Q: What is the target, and where does the binder sit?

A: It is the Tol-Pal system-associated acyl-CoA thioesterase of Gammaproteobacteria. A 66-residue minibinder pairs with one of its strands and rests a helix against the neighbouring surface. All structures and binding outcomes here are computed, not measured.

Q: Here is the target sequence: MYGVTVSTFALNFRIYYEDTDAGGIVYYVNYLKFMERARTEFLRQYGYEQAKLHEQNVMFVVHSATVEYKKPAKLDDRIDVSVSLSEVKRTYLVFHQLVTLSETGERLCEAKVKVACVTFDSLRPQAIPRDLICKIA

And the starting binder: PPEEVEFRSFEEFVEFLRRAAEEGYPLEVKARLSPDGRLYVFPADDAPDPEEVMRIIERFARELRQ

What holds them together?

A: Binder Val29, Ala31 and Leu33, on its second strand, form backbone hydrogen bonds with target Tyr69, Val67 and Ala65. From the binder's first helix, Phe10, Phe13, Val14 and Leu17 cover target Tyr28, Val29, Leu32 and Tyr69. Every swap is in the binder, and each variant is compared with the parent, the best design so far.

Q: Can a variant with alanine 31 to glutamate and alanine 44 to tyrosine out-bind the parent?

A: No, it is predicted to fall far short. Binder Ala31 pairs with target Val67, and the binder's loop residue Ala44 touches target Glu68. The variant has no reliable pose; burying a charge along the paired strands may be costly.

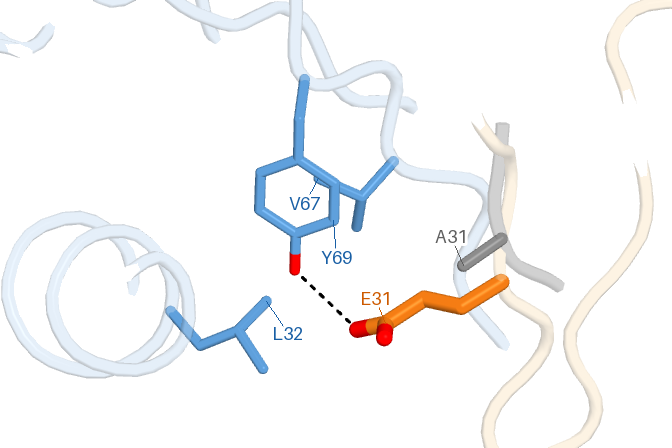
Alanine 31 to glutamate, with the old side chain gray, the new one orange, and target Leu32, Val67 and Tyr69 blue. The close-ups each come from a single predicted structure, whose polar contacts are dashed; the description keeps to bonds found in a majority of the models.

Q: How does phenylalanine 13 to valine with glutamate 28 to tryptophan stack up?

A: Behind the parent in predicted binding. The original residues lie against target Tyr69 and Lys70 respectively. Valine may be too short to replace the ring, but the variant's placement is uncertain.

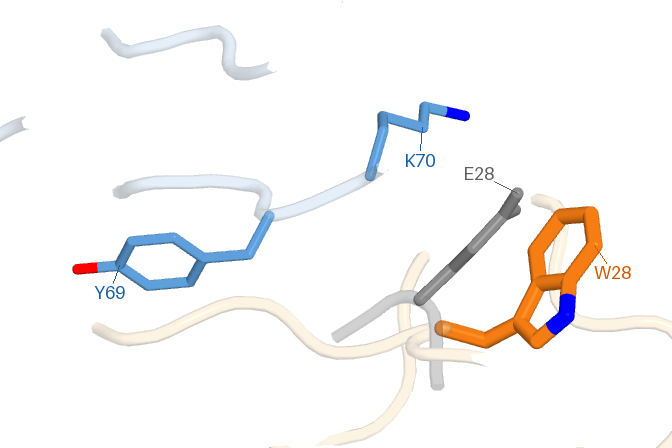
Glutamate 28 to tryptophan, beside target Tyr69 and Lys70.

Q: True or false: leucine 33 to lysine with alanine 44 to glutamate weakens binding.

A: True, and the predicted drop is large. Binder Leu33 pairs with and leans on target Ala65, while position 44 faces target Glu68. No dependable pose emerges, though lost hydrophobic packing and repulsion between glutamates are plausible causes.

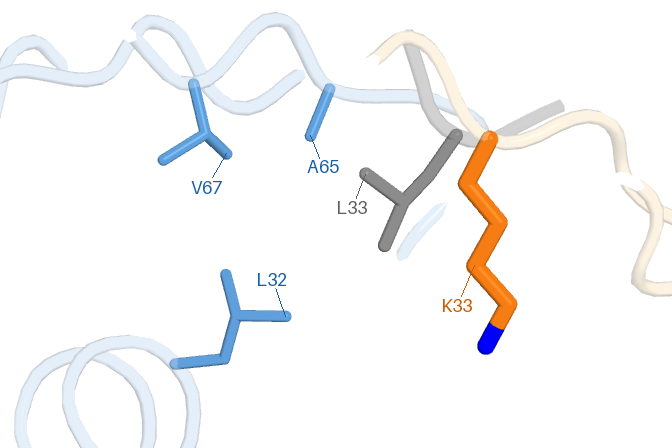
Leucine 33 to lysine, laid onto the parent's pose near target Leu32, Ala65 and Val67.

Q: Say we swap glutamate 28 to glutamine and lysine 30 to asparagine. Gain, loss or no real change?

A: A predicted loss. Binder Glu28 and Lys30 touch oppositely charged target residues, Lys70 and Glu68. Neutralising both might remove some attraction, although the new contacts cannot be assigned.

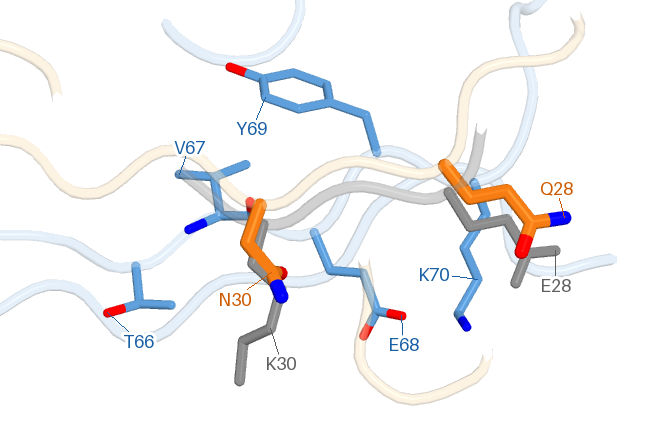
Glutamate 28 to glutamine and lysine 30 to asparagine, along target Thr66 through Lys70.

Q: Can valine 29 to isoleucine with lysine 30 to leucine beat the parent?

A: No, its computed binding is weaker. Binder Val29 sits against target Tyr69, and binder Lys30 against target Glu68. Without a trustworthy pose, the contacts cannot say which swap hurts.

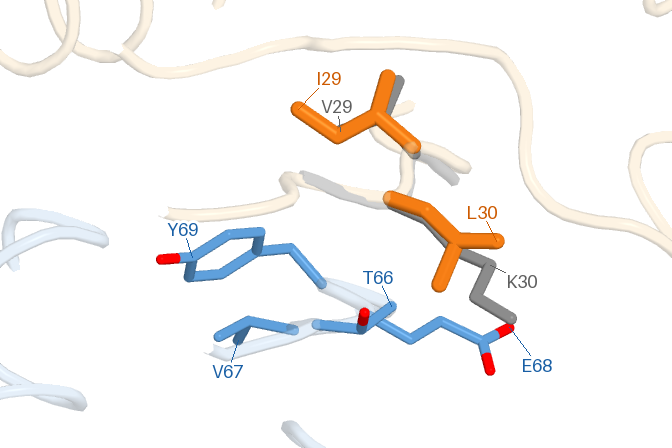
Valine 29 to isoleucine and lysine 30 to leucine, opposite target Thr66 through Tyr69.

Q: How does alanine 21 to glutamine compare?

A: Roughly level in predicted binding, so the parent stays. Ala21, on the binder's first helix, has no steady contact. Glutamine reaches the backbone of target Ile25, Val26 and Tyr28 with hydrogen bonds, and binder Arg18 meets target Tyr27. The cost of ordering and desolvating glutamine may offset those bonds.

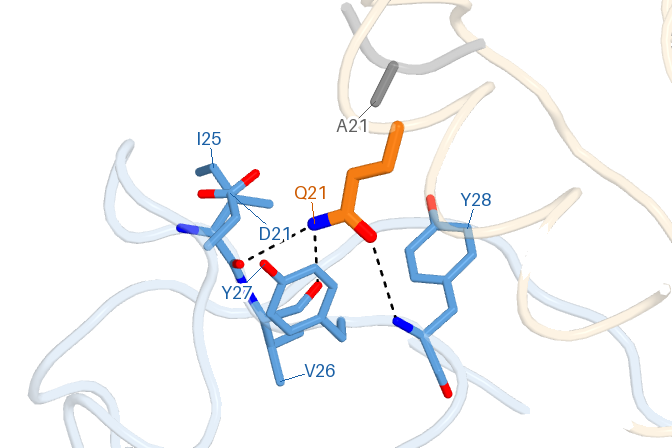
Alanine 21 to glutamine, near target Asp21 and Ile25 through Tyr28.

Q: True or false: leucine 17 to tryptophan with valine 29 to arginine binds less tightly.

A: True, far less tightly by prediction. The original side chains nestle against target Tyr28 and Tyr69 respectively. The variant cannot be placed with confidence; bulk and charge may both suit this aromatic patch poorly.

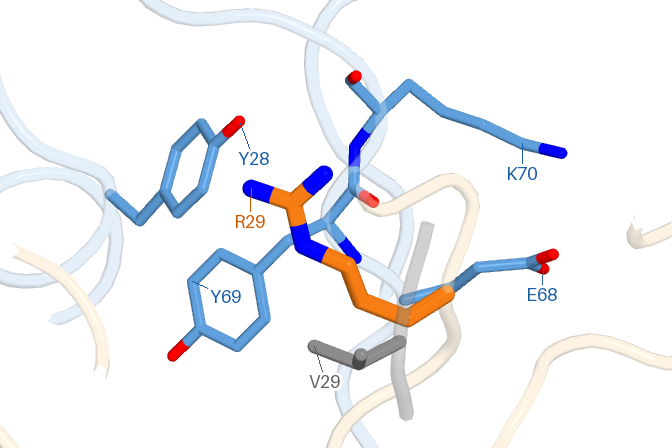
Valine 29 to arginine, laid onto the parent's pose near target Tyr28 and Tyr69.

Q: Suppose we swap valine 29 to isoleucine and leucine 39 to valine. Gain, loss or neither?

A: A large predicted gain, making this the parent. Binder Ile29 keeps the backbone bond and packing with target Tyr69. Position 39, on the binder's third strand, has no steady target contact before or after. Binder Leu17 now reaches target Val29, binder Pro26 meets target Pro72, and binder Leu27 makes a backbone hydrogen bond to target Tyr28. The swaps may jointly reseat the binder, but neither earns sole credit.

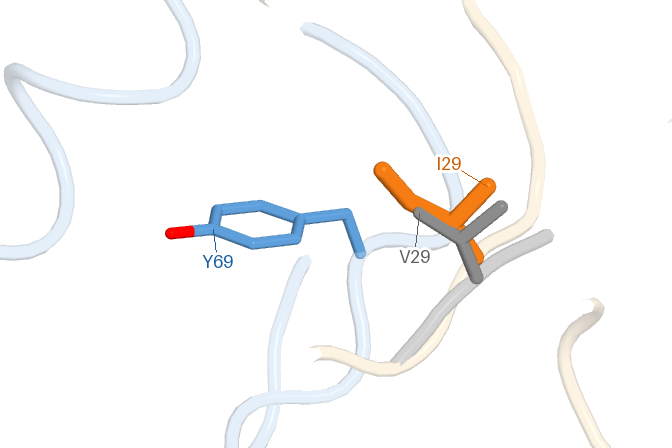
Valine 29 to isoleucine, against target Tyr69.

Q: Can lysine 30 to threonine out-bind this parent?

A: Yes, in the predictions it can, and it is carried forward. Binder Lys30 rests on target Glu68, whereas threonine only grazes target Thr66, Val67 and Glu68. The benefit may come from threonine's branched side chain, which favors a strand conformation.

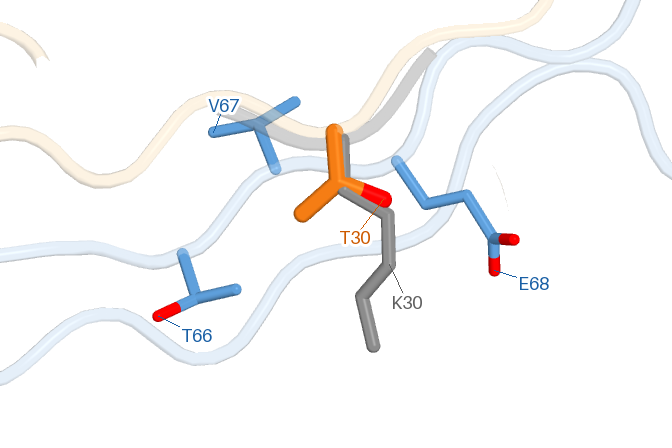
Lysine 30 to threonine, opposite target Thr66, Val67 and Glu68.

Q: Where does leucine 17 to arginine stand against the parent?

A: Behind it in modelled binding. Arginine still touches target Tyr28 but loses target Val29, as does binder Val14. Contacts with target Tyr27 and Pro72 also go. A charged side chain probably fits this hydrophobic patch less well.

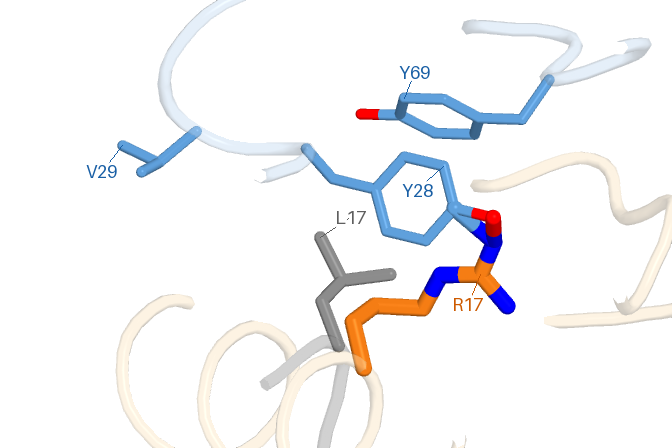
Leucine 17 to arginine, among target Tyr28, Val29 and Tyr69.

Q: True or false: phenylalanine 13 to methionine loosens binding.

A: True, and by a wide predicted margin. Methionine still meets target Tyr69, and binder Phe10 picks up target Val29, but binder Leu17, Ala21 and Pro26 lose target Val29, Tyr27 and Pro72 respectively. The rigid ring may set how the whole helix sits.

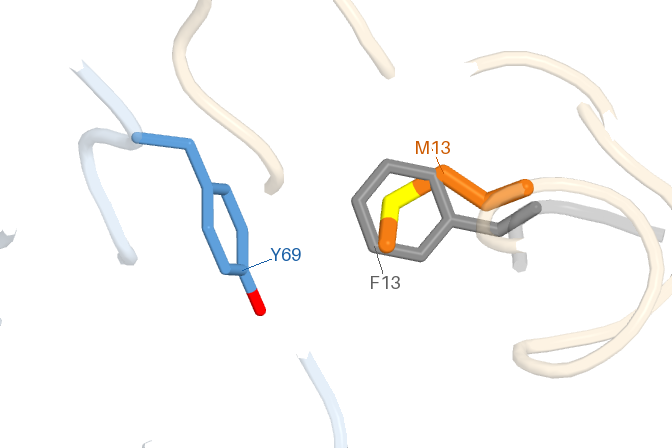
Phenylalanine 13 to methionine beside target Tyr69, with the old binder laid onto the new pose.

Q: Say we swap alanine 21 to glutamine and serine 34 to methionine. What happens to binding?

A: A computed gain, and both swaps join the parent. Binder Gln21 keeps alanine's contact with target Tyr27 and adds hydrogen bonds to target Asp21 and the backbone of target Ile25 and Val26. Binder Glu22 also bonds to target Tyr27. On the binder's strand, Ser34 skims target His63 and Ser64, and methionine skims only the histidine. The polar network is a tempting explanation, but glutamine alone only ties on the starting design.

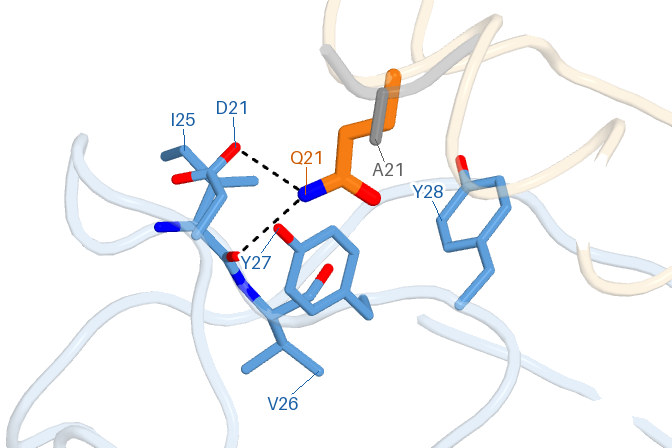
Alanine 21 to glutamine, with target Asp21, Ile25, Val26 and Tyr27.

Q: Can isoleucine 29 to tyrosine outdo the parent?

A: No, it is expected to bind less well. The backbone bond to target Tyr69 survives, but the side chain leaves that ring for target Tyr28. Tyrosine may be too large for the space isoleucine fills.

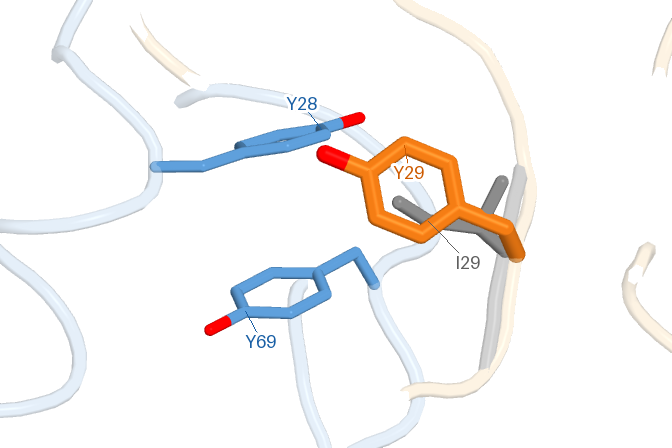
Isoleucine 29 to tyrosine, near target Tyr28 and Tyr69.

Q: How does glutamine 21 to alanine with isoleucine 29 to leucine measure up?

A: It trails in predicted binding. Leucine preserves the contacts with target Tyr69, but alanine gives up glutamine's hydrogen bonds, and binder Glu22 releases target Tyr27. That suggests position 21 matters, although leucine's different shape could contribute.

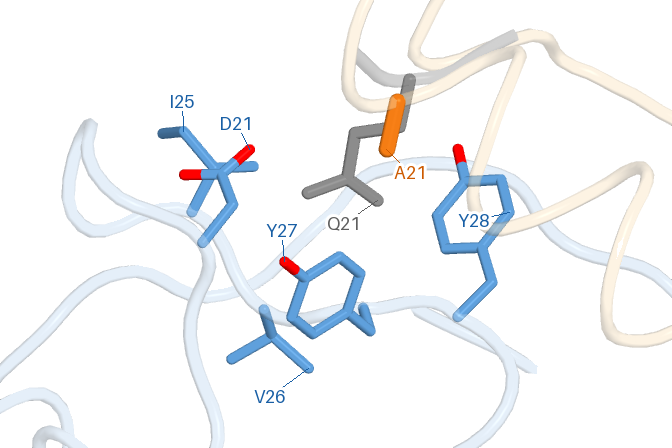
Glutamine 21 to alanine, facing target Asp21 and Ile25 through Tyr28.

Q: True or false: arginine 32 to leucine binds less tightly than the parent.

A: True, with a large computed loss. Arg32, on the binder's pairing strand, only brushes target Ala65 and Thr66. Leucine settles against that threonine and binder Gln21 gains some packing, yet binder Arg18 and Glu22 lose target Tyr27, and binder Pro26 loses target Pro72. The binder may shift, but the local contacts do not explain so large a drop.

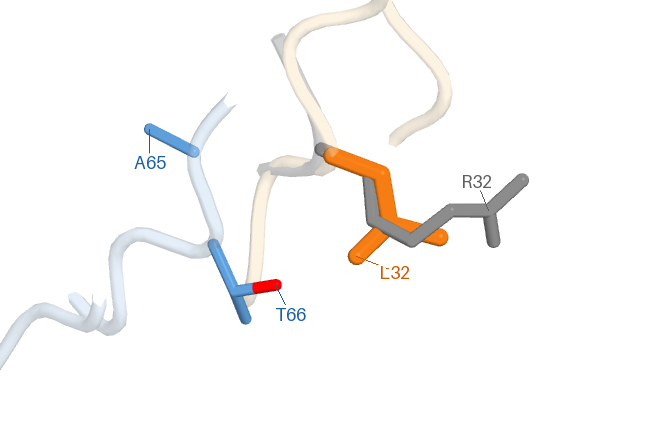
Arginine 32 to leucine, beside target Ala65 and Thr66.

Q: Take glutamine 21 to isoleucine with leucine 27 to tyrosine. Gain, loss or no real change?

A: A large predicted loss. Isoleucine's side chain cannot hydrogen-bond to the target loop. The new tyrosine lies against target Tyr28 and Pro72, but position 27's backbone bond disappears. Contacts from binder Leu17, Glu22 and Pro26 also go, though binder Phe10 gains target Val29. Either swap could be responsible.

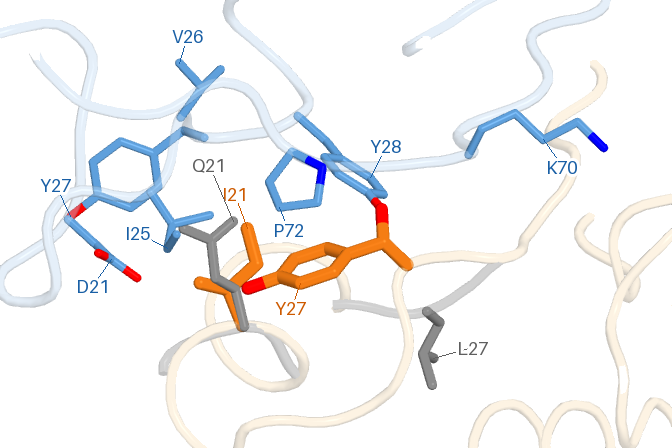
Glutamine 21 to isoleucine and leucine 27 to tyrosine, with target Asp21, Tyr27, Tyr28 and Pro72.

Q: Can glutamate 28 to methionine with aspartate 45 to proline out-bind the parent?

A: No, the prediction is a tie, and the parent stays. Methionine touches target Lys70 as glutamate does, while proline rests on target Glu68, which aspartate hardly reaches. These binder loop positions seem tolerant, unless opposing effects cancel.

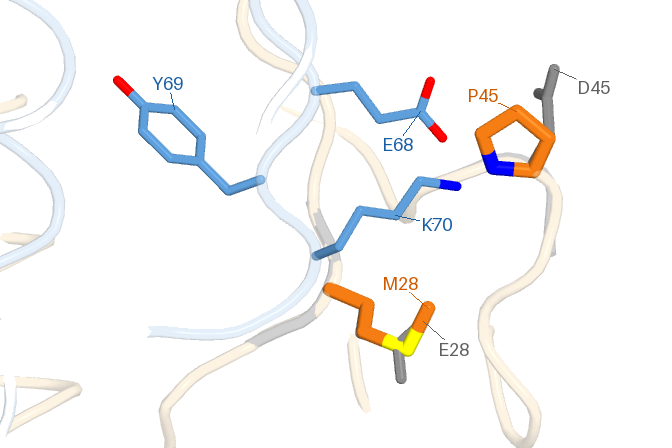
Glutamate 28 to methionine and aspartate 45 to proline, near target Glu68, Tyr69 and Lys70.

Q: How does leucine 27 to glutamine stack up?

A: Behind the parent in predicted binding. The backbone bond to target Tyr28 remains, but binder Arg18 and Glu22 part from target Tyr27, and binder Pro26 from target Pro72. Leucine may help position the binder's loop and adjoining helix.

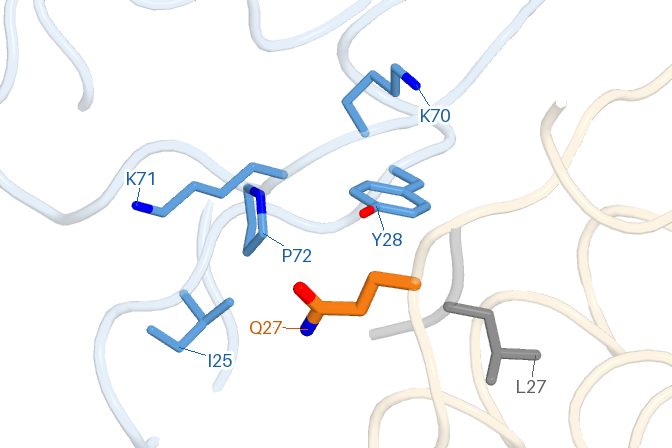
Leucine 27 to glutamine, near target Ile25, Tyr28 and Pro72.

Q: Which design is best overall?

A: The one carrying Gln21, Ile29, Thr30, Met34 and Val39, which has a confidently modelled interface and is predicted to bind far better than the start: PPEEVEFRSFEEFVEFLRRAQEEGYPLEITARLMPDGRVYVFPADDAPDPEEVMRIIERFARELRQ

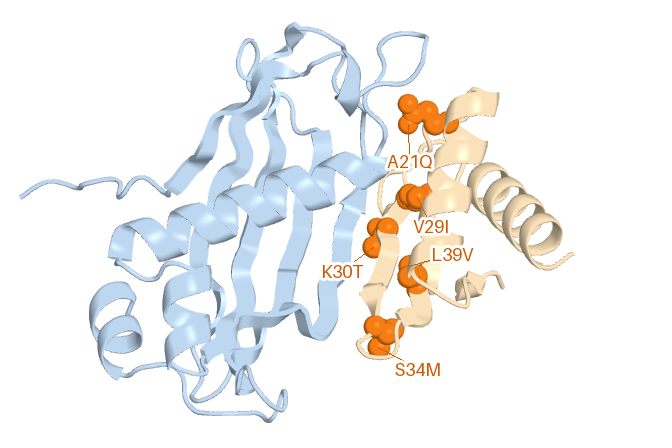
The final complex, with the target pale blue, the binder pale orange, and side chains that differ from the start as orange spheres.

Q: What does this target want from a binder?

A: The predictions favor a strand whose positions 29, 31 and 33 pair with target Tyr69, Val67 and Ala65, with isoleucine at 29, alongside valine at 39, and threonine at 30. On the binder's helix, they favor an aromatic ring at 13 against target Tyr69 and leucine at 17 against target Tyr28 and Val29. Glutamine at 21, favored together with methionine at 34, supplies hydrogen bonds to the target loop.

They also favor keeping binder Leu27 and Arg32, whose side chains matter more than their direct contacts suggest. They disfavor arginine at 17, methionine at 13 and tyrosine at 29. Charges at binder positions 29, 31 and 33 also look best avoided, although that evidence comes only from paired swaps with uncertain poses.